Interviewer: The target is an integral membrane protein from Actinomycetes, with this sequence: MRGRKVLQPGVGLAFAHGAFNIAGGLWPLVHLRSFEWVFGPKTDEWLQMTTGGLLVSAGVAQLAAAPAPRGPAQARRIGLGTALTLLAVDLVYVPKGRIRPTYLLDAAMQTGWIAAWLRTARPGRPTTA

The starting minibinder is: SLEAILRVLTGALGFVRGAKAFLERKFREAPSEPIANPIMLAKTIESDLEEIKAEVEEEIANQ

Backbone model:
Amino acid sequence: MRGRKVLQPGVGLAFAHGAFNIAGGLWPLVHLRSFEWVFGPKTDEWLQMTTGGLLVSAGVAQLAAAPAPRGPAQARRIGLGTALTLLAVDLVYVPKGRIRPTYLLDAAMQTGWIAAWLRTARPGRPTTA
Amino acid sequence: SLEAILRVLTGALGFVRGAKAFLERKFREAPSEPIANPIMLAKTIESDLEEIKAEVEEEIANQ
Repeated sequence: MRGRKVLQPGVGLAFAHGAFNIAGGLWPLVHLRSFEWVFGPKTDEWLQMTTGGLLVSAGVAQLAAAPAPRGPAQARRIGLGTALTLLAVDLVYVPKGRIRPTYLLDAAMQTGWIAAWLRTARPGRPTTA
Repeated sequence: SLEAILRVLTGALGFVRGAKAFLERKFREAPSEPIANPIMLAKTIESDLEEIKAEVEEEIANQ
């Protein structure tokens, strides 16, 4: 029951999505072999490492913003932007056979994050009841 | 604290700008690579970090 006043909608989601982005970004940075085991060999390690660093940066920003008054809206923007980008890559390249079908798991996870943000109350409407 | 948040955002923005410049250089050198998607990601993150950083700076100034 939500009888007490809480922060704006999406604070918890911002923390969760930010943590997911940090973990996903750190995975190839810390242990590329296991990442390649799941998602296939990478010929351009520098590209994978740069992309991982970008995801960590996005996740850190989501975590840092989450407790601020306008933070959930900004975390939502970062989260939707990154999730849509990664989902689009998965949907384009898995059917072409250029990346492993295990990237469909990533597509499902990114779809889940997008759906979660879409189900969260829209920014600018904190009280309607 | 807001100042700690600002330091984190400043560091993240610096890294993202450096990564973007690096990816754009690689794209100019070899456009046949699928580098465009990471460049789009870097531009998106940069824009959002700039907005968030500016909001945190404004909140600090209003203390």

Designer: All the structures and binding outcomes discussed here are computed predictions, not measurements.

Interviewer: What does P38A do in the binder's second helix?

Designer: It underperforms the start in silico. Neither version is placed reliably on the target, so contacts cannot explain why.

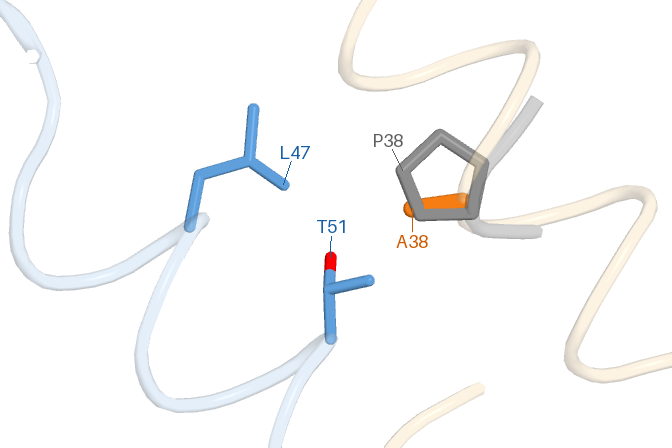
P38A, with the old side chain gray, the new one orange, and target residues L47 and T51 blue. Only one of the repeated predictions is pictured each time, with dashes for its possible hydrogen bonds; the description keeps to bonds found in a majority of the models.

Interviewer: And I45V, in the same helix?

Designer: That design is predicted to bind more weakly. Valine offers less hydrophobic surface than isoleucine, but with both placements uncertain, the cause stays open.

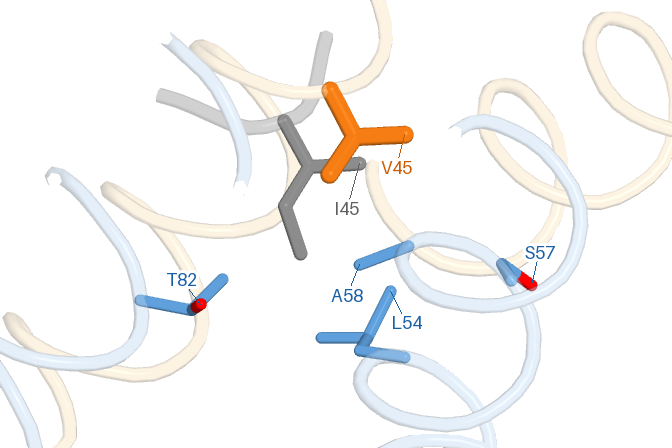
I45V with target L54, S57, A58 and T82.

Interviewer: What about L9V, in the first helix?

Designer: It is a predicted loss. Valine is shorter and less suited to helices than leucine, though again there is no dependable interface to inspect. The start remains the working design.

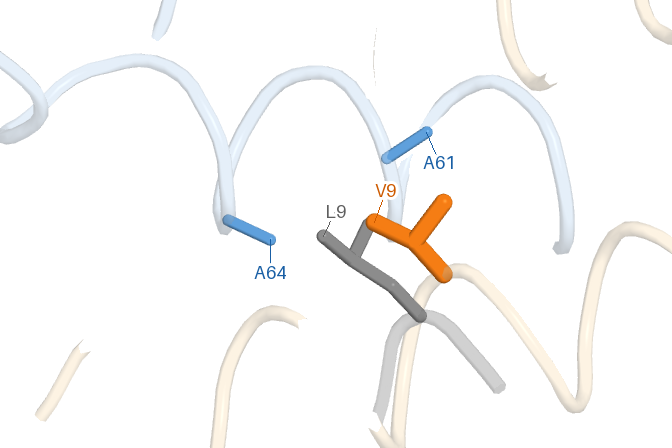
L9V with target A61 and A64.

Interviewer: How does E51I fare, in the second helix?

Designer: It is a predicted gain and becomes the working design. The binder now has a credible placement, with I51 against target R77. Isoleucine may suit the hydrocarbon stretch that leads to arginine's charged tip.

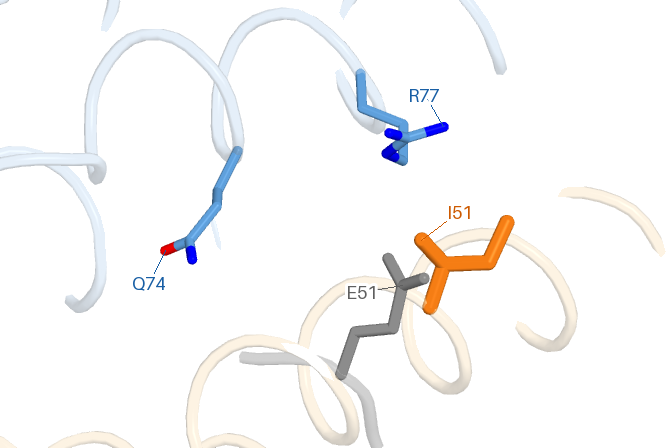
E51I with target Q74 and R77.

Interviewer: What happens on adding I5Y, in the first helix?

Designer: The design is predicted to bind far more tightly. I5 only grazes target A64 and A68, whereas Y5 rests against A64, A65, A68 and Q74 and hydrogen-bonds to Q74. The small alanines probably leave room for a broad ring, with a polar partner nearby. Elsewhere, binder L9 and L49 lose contact with target A61 and I78, respectively, and binder E55 loses its salt bridge to target R77. The working design is now I5Y+E51I.

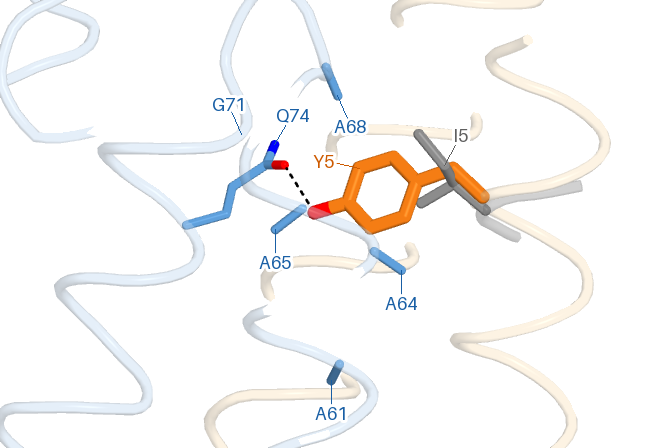
I5Y with target A64, A65, A68 and Q74.

Interviewer: And A42F, in the second helix?

Designer: That brings a large predicted loss. A42 sits against target L54, and with phenylalanine the binder has no reliable placement. The space probably cannot hold a bulky ring.

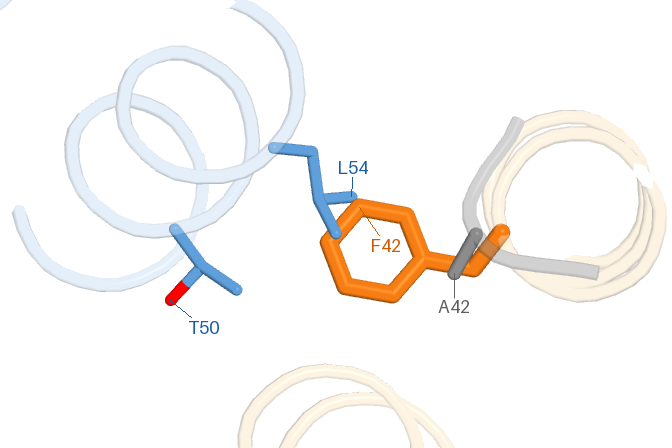
A42F overlaid on the earlier design's pose, with target T50 and L54.

Interviewer: What does A12S do, in the first helix?

Designer: Predicted binding is about the same. Alanine just brushes target S57, while serine sits against it and hydrogen-bonds to its backbone. That bond may only repay the cost of taking a hydroxyl out of water. A12 stays.

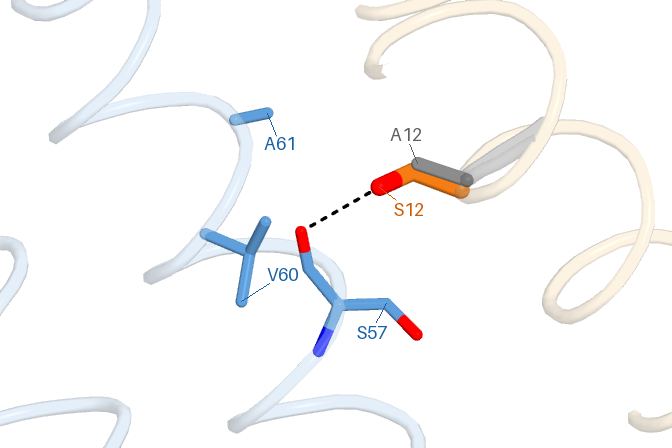
A12S with target S57, V60 and A61.

Interviewer: How about I52Y, in the second helix?

Designer: It is far less likely to bind, by the model. I52 nestles among target Q74, R77 and I78. Tyrosine hydrogen-bonds to the backbone of Q74 and I78 but gives up the packing against I78. Binder L49 picks up that contact, while binder D48 and I51 lose target R77. The larger side chain seems to disturb a fit that hydrogen bonds cannot replace.

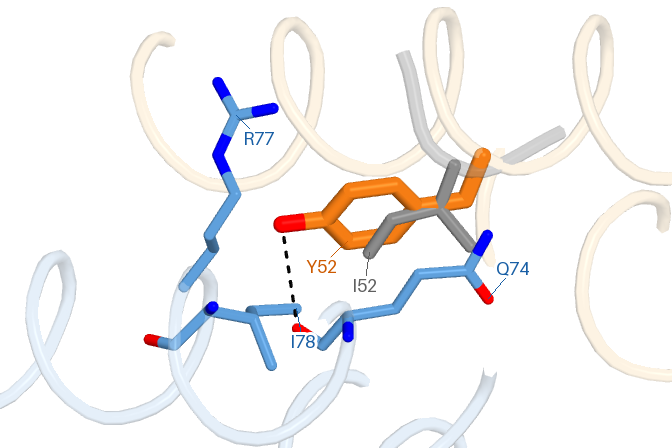
I52Y with target Q74, R77 and I78.

Interviewer: And G14R, in the first helix?

Designer: It makes little difference in silico and is not kept. Neither residue holds a lasting contact with the target, which may be why the added size and charge are tolerated.

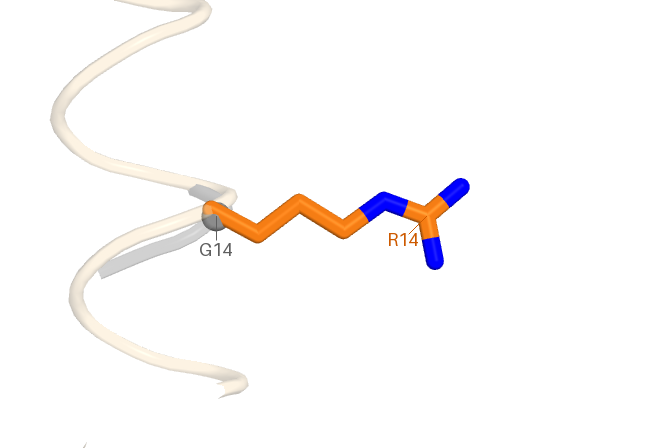
G14R, with no target residue near enough to draw.

Interviewer: Returning to position 5, what does Y5L do?

Designer: It is predicted to bind more weakly. Leucine keeps contact with target A64 and A65 but loses A68 and Q74, including the hydrogen bond. Taken with isoleucine, this suggests that tyrosine supplies more than hydrophobicity, although the roles of its ring and hydroxyl are not separated. Y5 stays.

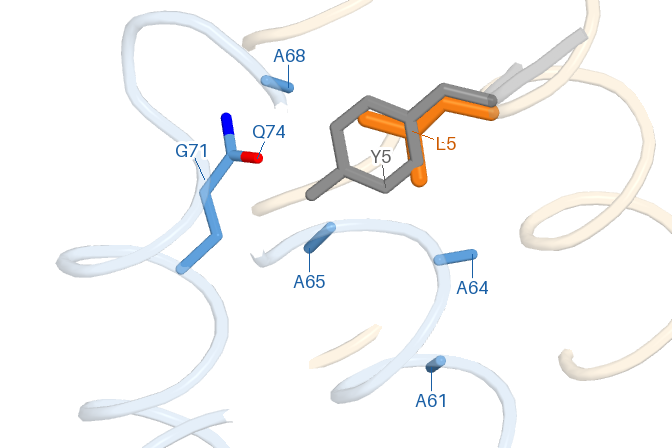
Y5L with target A64, A65, A68 and Q74.

Interviewer: What about L41S, in the second helix?

Designer: It underperforms by a wide margin in silico. L41 lies against target L54, L55, T82 and T85, and with serine the binder's placement becomes uncertain. A small polar side chain presumably cannot cover that patch of leucines and threonine methyl groups.

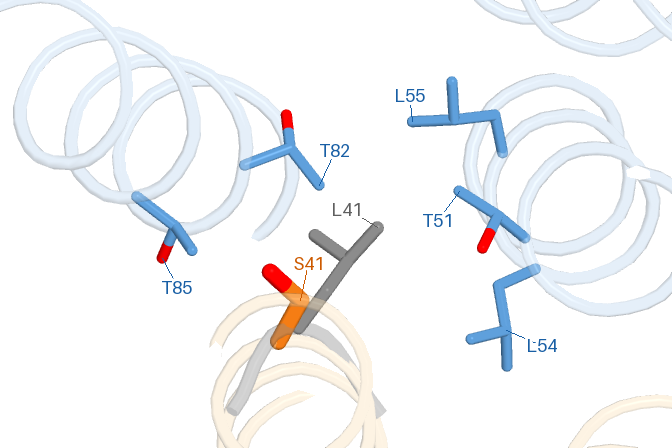
L41S overlaid on the earlier design's pose, with target L54, L55, T82 and T85.

Interviewer: And E55F, farther along that helix?

Designer: The predicted loss is large. E55 hydrogen-bonds to target Q74, which phenylalanine's side chain cannot do, and the new design finds no dependable position on the target. The missing bond, the added bulk or the lost charge could be responsible.

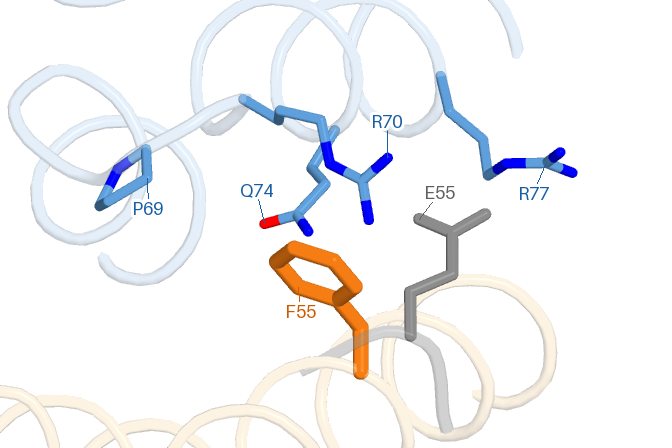
E55F with target P69, R70, Q74 and R77.

Interviewer: How does N37V fare, early in the second helix?

Designer: The model rates it about as likely to bind. Valine meets target V89 and Y93 as asparagine does, while binder M40 loses contact with target T85. Extra hydrophobicity seems to offer no net benefit, and N37 stays.

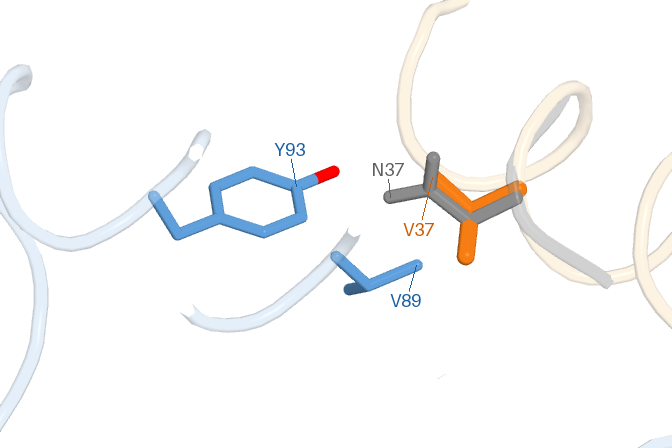
N37V with target V89 and Y93.

Interviewer: What does D48S do, in the middle of that helix?

Designer: Predicted binding hardly changes. Both side chains lie against target R77 and I78, so the negative charge appears dispensable despite the nearby arginine. The working design keeps D48.

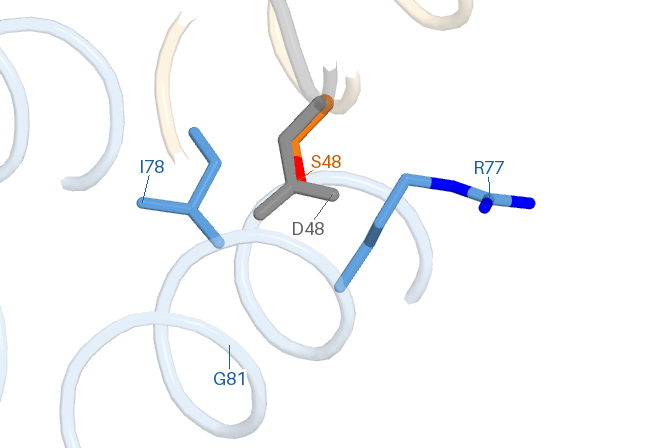
D48S with target R77, I78 and G81.

Interviewer: And a different replacement at position 37, N37M?

Designer: It comes out about level in silico and is not carried forward. Methionine keeps target V89 but loses Y93, and binder M40 again parts from target T85. This position seems tolerant of quite different side chains.

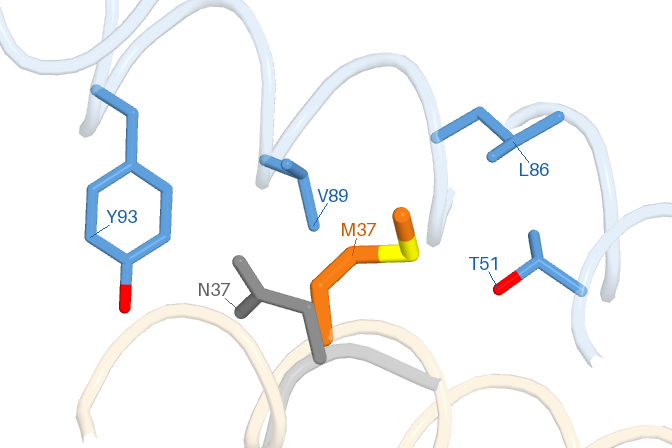
N37M with target T51, L86, V89 and Y93.

Interviewer: What does P38A do on top of I5Y+E51I?

Designer: Here it is predicted to bind more tightly, and it joins the working design. Proline rests against target L47, while alanine only skims L47, T51 and L54, so contacts do not readily explain the gain. Alanine restores a backbone NH and generally favors a helix. Since the same replacement is a predicted loss in the starting design, any such benefit seems to depend on the rest of the binder.

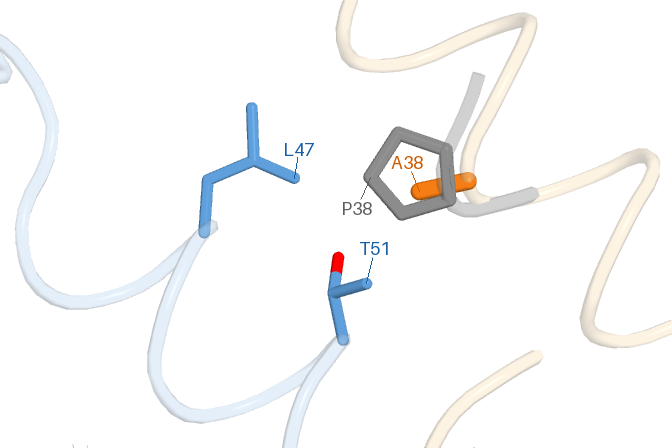
P38A with target L47 and T51.

Interviewer: And E59Q, toward the end of the second helix?

Designer: There is no clear predicted gain or loss. Glutamine stays against target R70 but loses glutamate's salt bridge to it and the hydrogen bond to target Q74. Those bonds may add little because water competes for them. E59 stays.

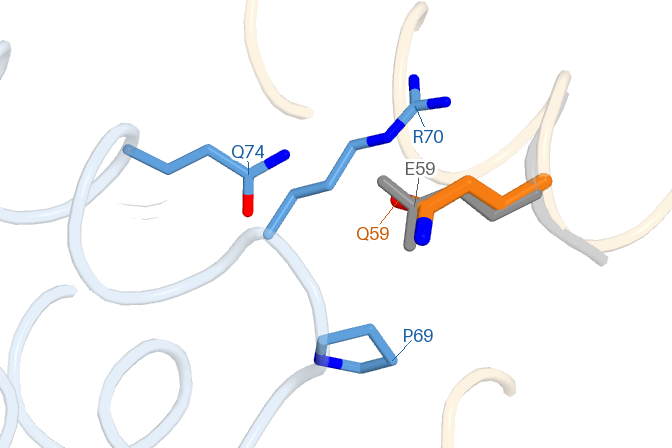
E59Q with target P69, R70 and Q74.

Interviewer: Which design ranks best overall?

Designer: I5Y+P38A+E51I, which is predicted to bind far more tightly than the start and has a confidently modelled interface. Its sequence is: SLEAYLRVLTGALGFVRGAKAFLERKFREAPSEPIANAIMLAKTIESDLEIIKAEVEEEIANQ

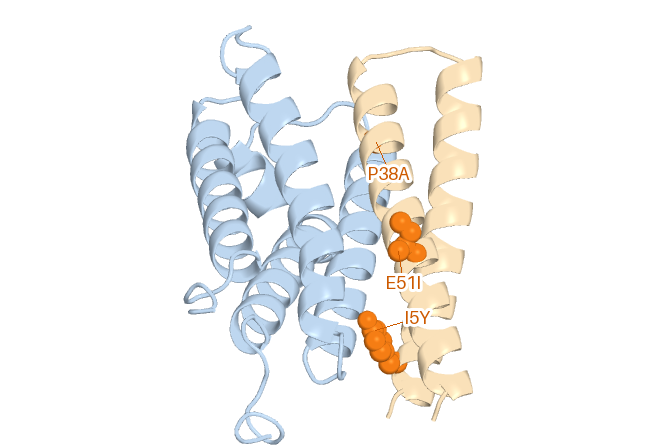
The whole final complex, with the target pale blue, the binder pale orange, and the side chains of I5Y+P38A+E51I as orange spheres.

Interviewer: What does this target want from a binder?

Designer: The predictions favor closely fitted, mostly hydrophobic side chains, with polar partners for target Q74. On the binder's first helix, that means tyrosine at 5, spanning the target's alanine patch and reaching Q74. On the second, they favor leucine at 41 and a small alanine at 42 against target L54, isoleucines at 51 and 52 around target R77, and glutamate over phenylalanine at 55. Isoleucine is preferred to valine at 45, which meets target L54, A58 and T82 in the final design, though that comparison comes only from the start. Alanine at 38 is favored with Y5 and I51 present.

Binder positions 12, 14, 37, 48 and 59 tolerate the replacements tried, and an extra hydrogen bond or salt bridge does not by itself bring a predicted gain. The predictions argue against aromatic rings at 42, 52 and 55, a small polar residue at 41, and an aliphatic substitute for the tyrosine at 5.